Side-chain swaps in an antibody Fv against the Pathogenicity locus protein

How does an antibody grip a surface that is part oily and part charged? On the Pathogenicity locus protein, the site mixes helical methionines and leucines with glutamate, lysine and arginine, beside a loop that offers backbone hydrogen bonds. A binder has to cover the nonpolar groups without stranding the polar ones.

Target sequence: MGELQKIPGVGKATEKSLIMLGYTTIKSLKDANPAQMYEKECLMRGQHIDRCQLYVYRCAVYFASTENPEPEKLKWWYWKD

Starting Fv: VH: EVQLVQSGAEVKKPGSSVKVSCKASGGSFRNFVISWVRQAPGQGLEWMGAILPIRGTTNYAQKFQGRVTITADESTSTAYMELSSLRSEDTAVYYCARLADGGEYFAYWGQGTLVTVSS VL: NFMLTQPHSVSESPGKTVTISCTRSSGNIGSQPVQWYQQRPGSAPTTVIYEGSKRPSGVPDRFSGSIDSSSNSASLTISGLKTEDEADYYCQSFDSIALANVFGGGTKLTVL

Predicted structure:
């Protein structure tokens, strides 16, 4: 189980997406832009991706950027619009 | 079955513009990226750019940035590629292409549109 | 940012095996999936391999693909060559920095 899968809401499929976007470590997500990550993935996969992926990226960047994360903010659905 | 049908061949003078259409059928248009790829005579494939119609998001190869405009019309399920400031080296067959559902390969290609730039 | 380099041409006799290489100039070949397209004269390309080694439905199993990290290259292998395999072959990958698709220069396969 790779380092990125330690992020809440990140399984094998999302880990693959993060690596393809150029994010190979949790540290590399610090200060990343979730909206840009989502848009890039749509272009890269050649199709519209369900917006839940954007919420997962918001959660992932928060996790990577926060030393003592709040438990409620580790639920990706917290980041729903 | 997804099909991509392009507009007909064009002959253009240097310095002008060309706009090639690509009409999609047999699938969801708005949710899938349409790419444009060209091929000069005797040469290889060259990716030019793409659009995701539902979002209007475009991305262009650096070589064509500033000269290419890709648009989409959801009401007609048609993508367009406009290339401006044409030169003789822009003579090529222009293809539209779409990735497979959920895949990372170009499964669907238009028949190609020959654009000839000559004085 | 990177280029994909293929041999300009390869040839081999029917029934034999040919391998076409695709070398990535910078960065790791394995960092992005590699596709292979076949293009016959006068036709649009069709996919024979995707994600390094997978075949679309309808593509015969004599077409195979592999990735070699040590040489930073992908390979398309066609066994049991048939005259109908005579075509141009292109590798392709995605540049995640430029957000662009990159095609190799193409390889003309002649079946003698």
């Amino acid at each position: 189980m790779g380092e990125l899968q330690k992020i809440p809401g990140v399984g094998k499929a999302t880990e693959k997406s993060l690596i393809m976007l150029g994010y190979t470590t949790i540290k590399s997500l610090k200060d990343a832009n979730p909206a840009q990550m989502y848009e890039k993935e749509c272009l890269m996969r050649g199709q519209h991706i369900d917006r839940c992926q954007l919420y997962v990226y918001r959660c992932a960047v928060y996790f990577a950027s926060t030393e003592n994360p709040e438990p409620e903010k580790l639920k990706w659905w917290y980041w729903k619009d | 079955e997804v099909q991509l049908v392009q507009s007909g061949a064009e002959v253009k003078k240097p310095g002008s513009s060309v706009k090639v259409s690509c009409k999609a059928s047999g699938g969801s248009f708005r949710n899938f990226v349409i790419s444009w790829v060209r091929q000069a005579p005797g040469q290889g494939l060259e990716w030019m750019g793409a659009i995701l119609p539902i979002r209007g998001t475009t991305n262009y190869a650096q070589k064509f940035q500033g000269r290419v405009t890709i648009t989409a019309d959801e009401s007609t399920s048609t993508a367009y590629m406009e290339l401006s400031s044409l030169r003789s080296e822009d003579t090529a067959v222009y293809y539209c292409a779409r990735l497979a559902d959920g895949g990372e390969y170009f499964a669907y290609w238009g028949q190609g549109t020959l654009v000839t730039v000559s004085s | 940012n990177f280029m994909l380099t293929q041999p300009h041409s390869v040839s081999e006799s029917p029934g034999k095996t040919v391998t076409i290489s695709c070398t990535r100039s910078s960065g790791n070949i394995g960092s992005q999936p590699v596709q292979w397209y076949q293009q016959r004269p006068g036709s649009a390309p069709t996919t024979v391999i995707y994600e390094g080694s997978k075949r679309p439905s309808g593509v015969p199993d004599r077409f195979s693909g592999s990735i070699d990290s040590s040489s930073n290259s992908a390979s398309l292998t066609i066994s049991g060559l048939k005259t109908e395999d005579e075509a141009d072959y292109y590798c392709q990958s995605f540049d995640s920095i430029a957000l662009a698709n990159v095609f190799g220069g193409g390889t003309k396969l002649t079946v003698l």

Every structure and binding effect here is computed rather than measured. HC and LC mark the antibody's heavy and light chains, each numbered sequentially. Each step is compared with the working design, the best so far, beginning with this Fv.

1. What does HC V33T/R55V do? It is predicted to destabilize the complex. HC V33 lies against target L43 and G46, while HC R55 forms a salt bridge with target E39. The variant cannot be placed reliably on the target, so its contacts offer no explanation, and the pair is dropped.

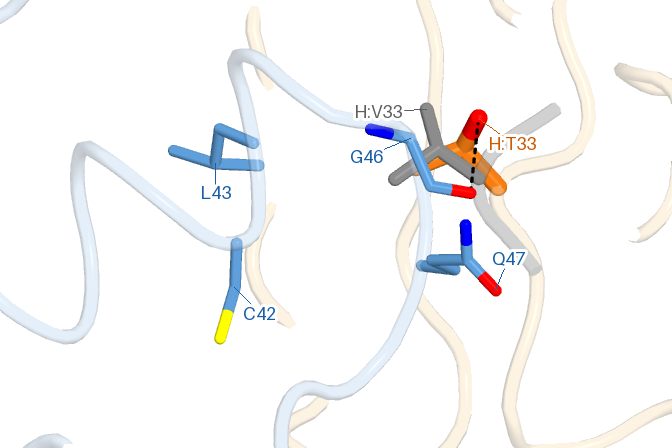
HC V33T near target L43 and G46, with the old side chain gray, the new one orange and target residues blue. In every panel, a dashed line is a polar contact in that particular model; the discussion ignores those that don't recur across predictions.

2. What about HC N31K/F32Y, in the first heavy-chain loop? Computed binding is about the same. HC K31 keeps the backbone hydrogen bond to target H48, which needs no particular side chain, and HC Y32 meets target Q47 as phenylalanine does. The starting design stays.

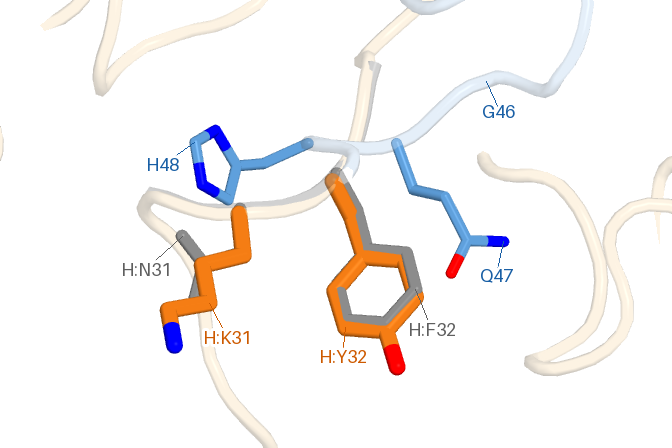
HC N31K/F32Y beside target G46, Q47 and H48.

3. Suppose two phenylalanines change, in HC F32T with LC F94L? This variant underperforms in silico and is set aside. The original rings rest against target Q47 and M44, respectively. Smaller side chains may cover these less well, but there is no trustworthy model of the new complex to show it.

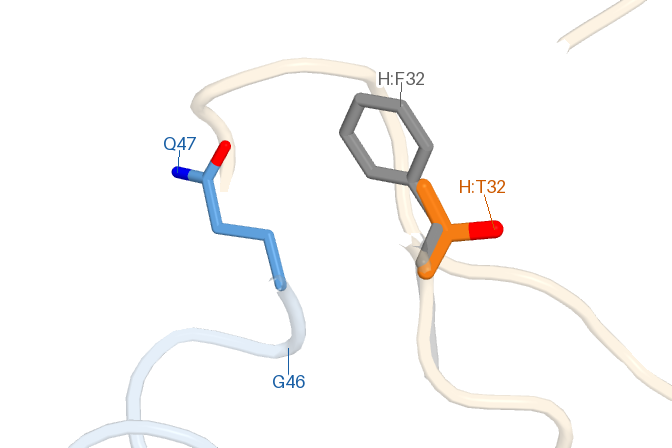
HC F32T with target G46 and Q47.

4. How does LC S96V, in the third light-chain loop, fare? It is predicted to bind far more tightly. Serine only grazes target M20, whereas valine settles against target L21. Its branched hydrocarbon probably suits this nonpolar patch better than a hydroxyl does. The swap enters the working design.

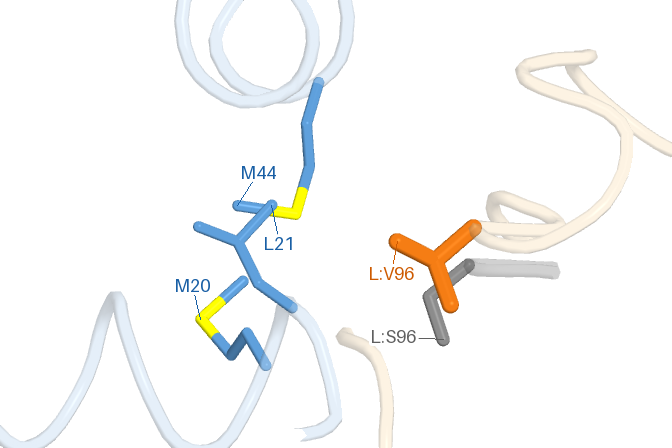
LC S96V among target M20, L21 and M44.

5. What follows from HC E104Q with LC L99V? Computed binding goes up, and both swaps are kept. HC 104, in the third heavy-chain loop, trades a salt bridge with target R45 for a hydrogen bond to the target M44 backbone, which an amide can donate. LC V99 retains leucine's contacts with target K40 and L43. Elsewhere, HC V33, L52 and R55 pick up target L43, C42 and Y38, respectively. Neither swap can be credited alone.

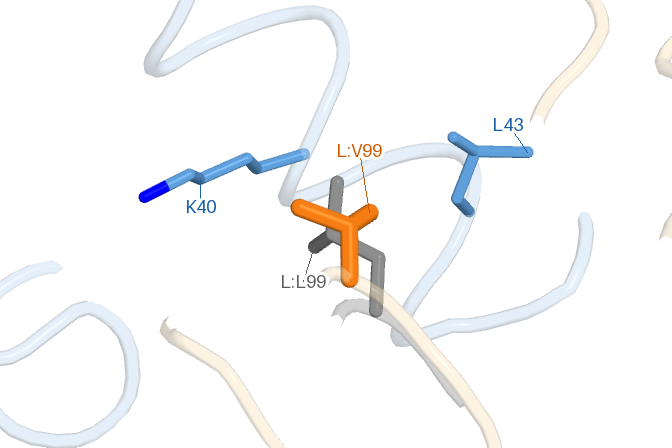
LC L99V next to target K40 and L43.

6. Does LC P33L, in the first light-chain loop, matter? It is predicted to be neutral. Either nonpolar side chain leans on target M20, while HC Q104 exchanges its hydrogen bond to target M44 for simple packing. Proline remains.

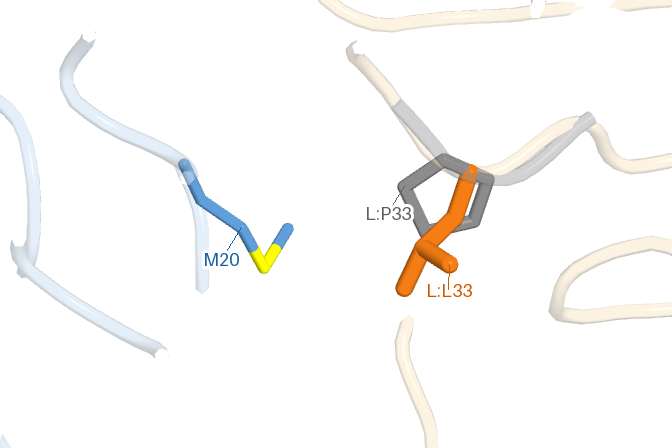
LC P33L alongside target M20.

7. What happens with HC F32M? The design is predicted to bind more weakly. The ring's contact with target Q47 disappears, and methionine merely brushes target G46. Hydrophobic character alone seems insufficient here, and phenylalanine is retained.

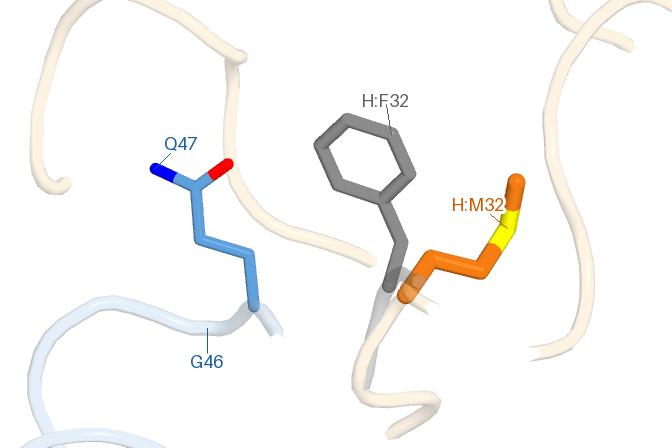
HC F32M near target G46 and Q47.

8. And HC V33T by itself? Computed binding holds steady, so valine stays. Threonine preserves the backbone pairing with target G46 and adds a side-chain hydrogen bond there, perhaps offsetting its lost contact with target L43. This points toward HC R55V as the trouble in step 1, although the surrounding design has changed.

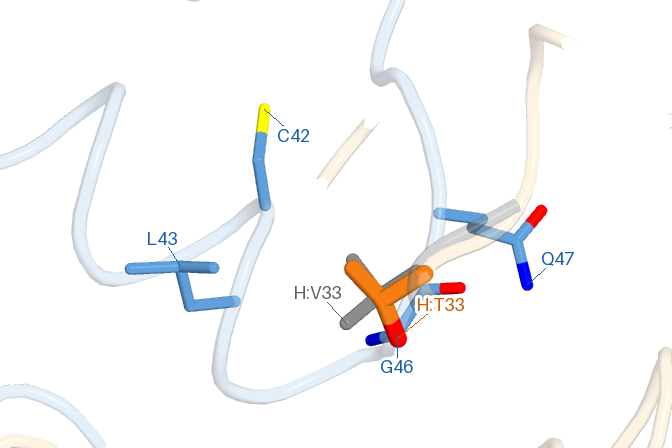
HC V33T with target C42, L43, G46 and Q47.

9. Where does HC Q104I with LC V96S lead? The combination is predicted to be deleterious and is discarded. HC I104 gives up the hydrogen bond to target M44 and contacts target M20 instead. LC S96 keeps valine's contact with target L21 and its backbone hydrogen bond to target K40. Step 4 makes the serine a suspect, but these contacts do not apportion the loss.

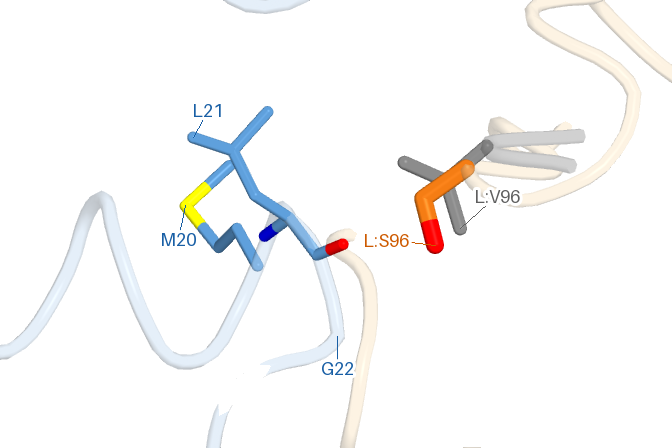
LC V96S beside target M20, L21 and G22.

10. What is the effect of HC T57L, in the second heavy-chain loop? It is predicted to stabilize the complex. In the working design, threonine scarcely reaches target E39 and L43, whereas leucine nestles against both. The longer nonpolar side chain plausibly fills space along the helix, and it is carried forward.

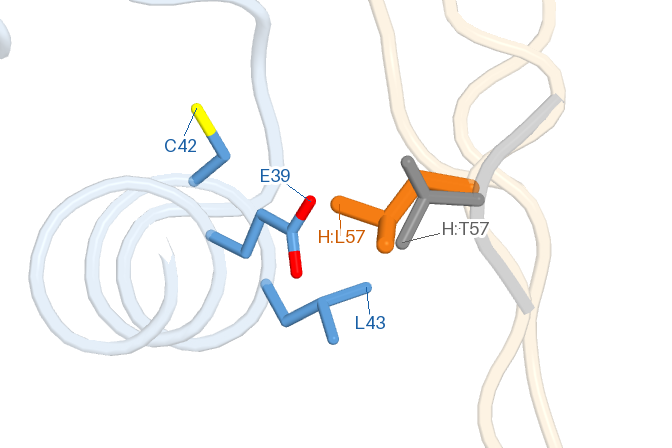
HC T57L near target E39, C42 and L43.

11. How about HC F32K/I54V? The pair is predicted to be neutral and is not adopted. HC K32 replaces ring packing with a hydrogen bond to target Q47, and HC V54 still touches target H48. Taken with step 7, this suggests that engaging target Q47 matters more than having a ring.

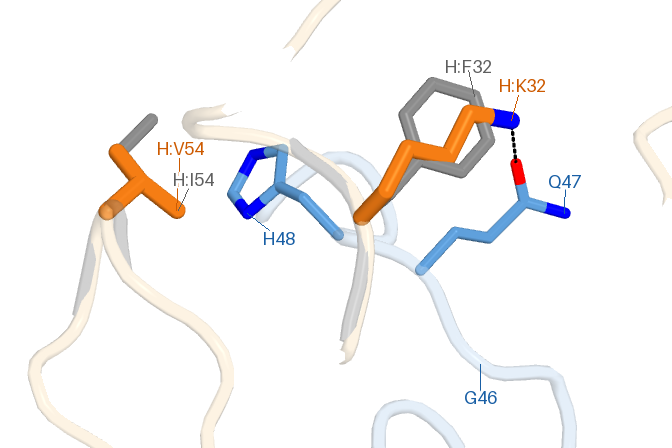
HC F32K/I54V alongside target G46, Q47 and H48.

12. What does HC L52H bring? Computed binding goes down sharply. Histidine contacts target C42, Q47 and H48 just as leucine does, though HC L57 loses target L43. That hardly explains so large a fall; burying a polar ring without suitable partners may be the cost. Leucine stays.

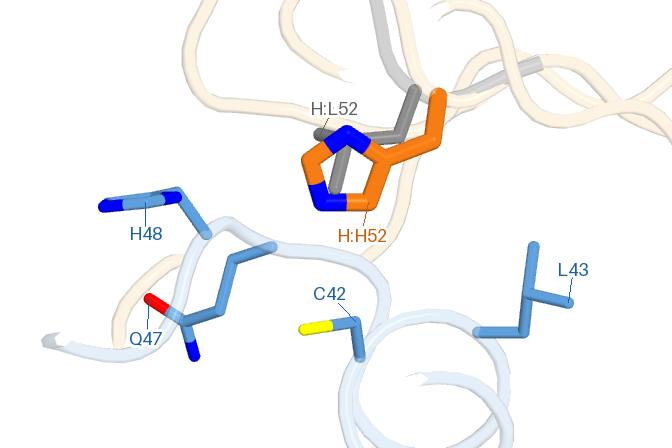
HC L52H among target C42, L43, Q47 and H48.

13. And HC L52F at the same position? It is predicted to bind more weakly than the working design and is rejected. Phenylalanine keeps leucine's target neighbours, but HC I54 parts from target H48. Since this ring is nonpolar, size or shape probably counts here as well as polarity.

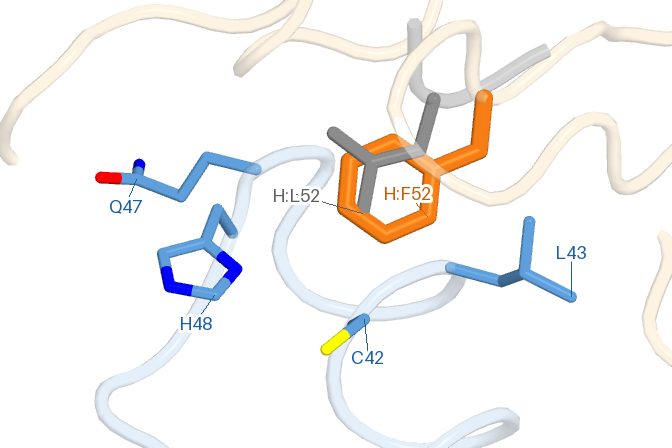
HC L52F among target C42, L43, Q47 and H48.

14. What changes with HC L57Y? Computed binding stays level. Tyrosine keeps target E39, leaves L43 and spreads onto Y38 and C42. Meanwhile HC R55 loses target Y38 and its salt bridge to E39, coming against target R51. The gains and losses may cancel, and leucine remains.

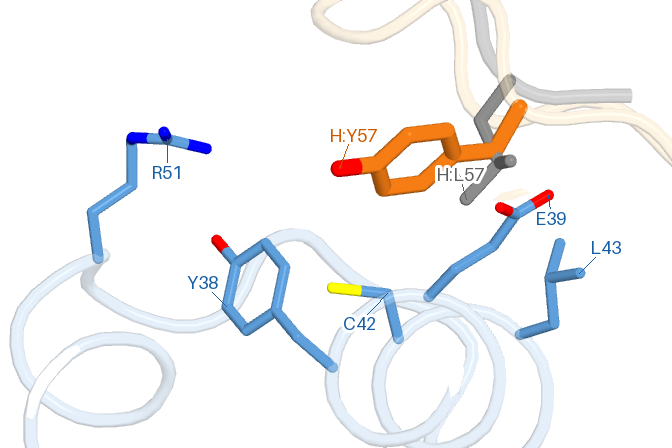
HC L57Y with target Y38, E39, C42, L43 and R51.

15. How does HC I54D with LC F94I compare? It is predicted to be strongly deleterious, and neither swap is kept. HC D54 hydrogen-bonds to target H48 in place of nonpolar packing. LC I94 holds target M44 but loses L43; LC V96 gains target M44, and LC P33 loses target M20. Stripping water from a carboxylate and removing a broad ring could each be costly, but their effects cannot be separated.

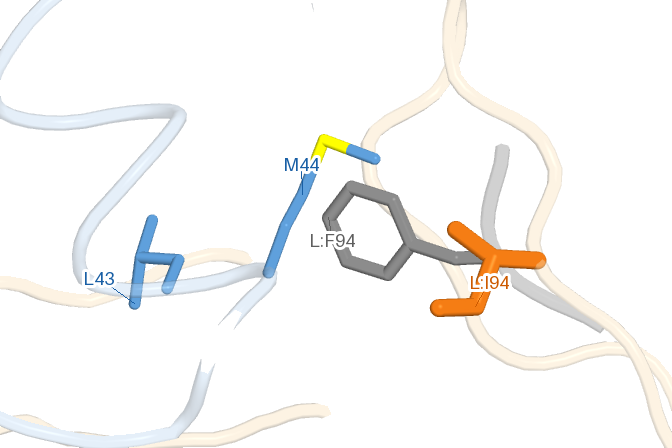
LC F94I next to target L43 and M44.

16. What of HC F32Y alone? It performs about equally in silico, leaving the working design unchanged. As in step 2, either ring lies against target Q47, and the hydroxyl appears to add little.

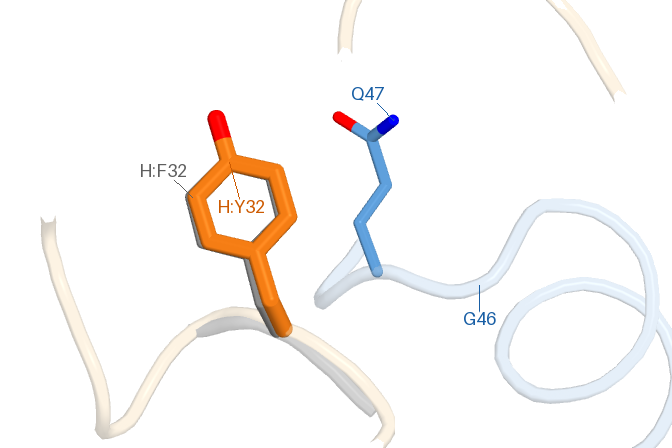
HC F32Y beside target G46 and Q47.

17. What results from HC L52N with LC P33Y? The variant underperforms in silico and is dropped. HC N52 loses target Q47 and H48 and only skims E39 and C42. LC Y33 keeps target M20 and adds packing and a hydrogen bond with target K16. Nearby, HC R55 and L57 lose target Y38 and L43, and HC Q104 touches target M44 without its hydrogen bond. Loosening around HC 52 is a plausible cause, though the swaps are not isolated.

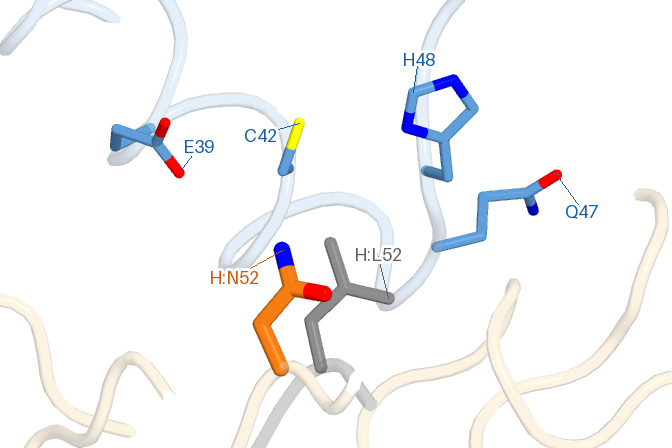
HC L52N near target E39, C42, Q47 and H48.

The best design overall is that of step 10, carrying HC T57L/E104Q and LC S96V/L99V. It is predicted to bind far more tightly than the start, and its interface is modelled with confidence.

Final Fv: VH: EVQLVQSGAEVKKPGSSVKVSCKASGGSFRNFVISWVRQAPGQGLEWMGAILPIRGLTNYAQKFQGRVTITADESTSTAYMELSSLRSEDTAVYYCARLADGGQYFAYWGQGTLVTVSS VL: NFMLTQPHSVSESPGKTVTISCTRSSGNIGSQPVQWYQQRPGSAPTTVIYEGSKRPSGVPDRFSGSIDSSSNSASLTISGLKTEDEADYYCQSFDVIAVANVFGGGTKLTVL

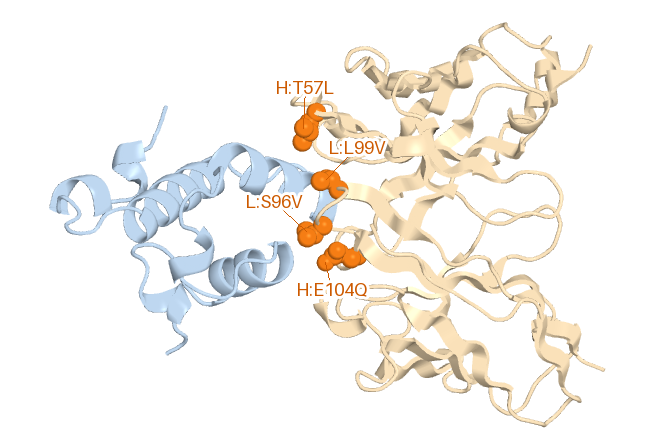
The whole final complex, with the target pale blue, the binder pale orange and side chains that differ from the start as orange spheres.

So what does this target want? The predictions favor nonpolar side chains fitted to its helices: valine at LC 96 against target L21, leucine or tyrosine at HC 57 along target E39, and leucine at HC 52 where target C42 meets Q47 and H48. They also favor HC Q104 with LC V99, judged as a pair. In the models, the backbones of HC 31 and 33 hold the target loop, while HC 32 engages target Q47 through a ring or a hydrogen bond.

The predictions argue against histidine or phenylalanine at HC 52, methionine at HC 32 and serine at LC 96. Less certainly, since the evidence comes from paired swaps, they favor keeping HC R55, an uncharged aliphatic residue at HC 54, and the LC F94 ring across target L43 and M44.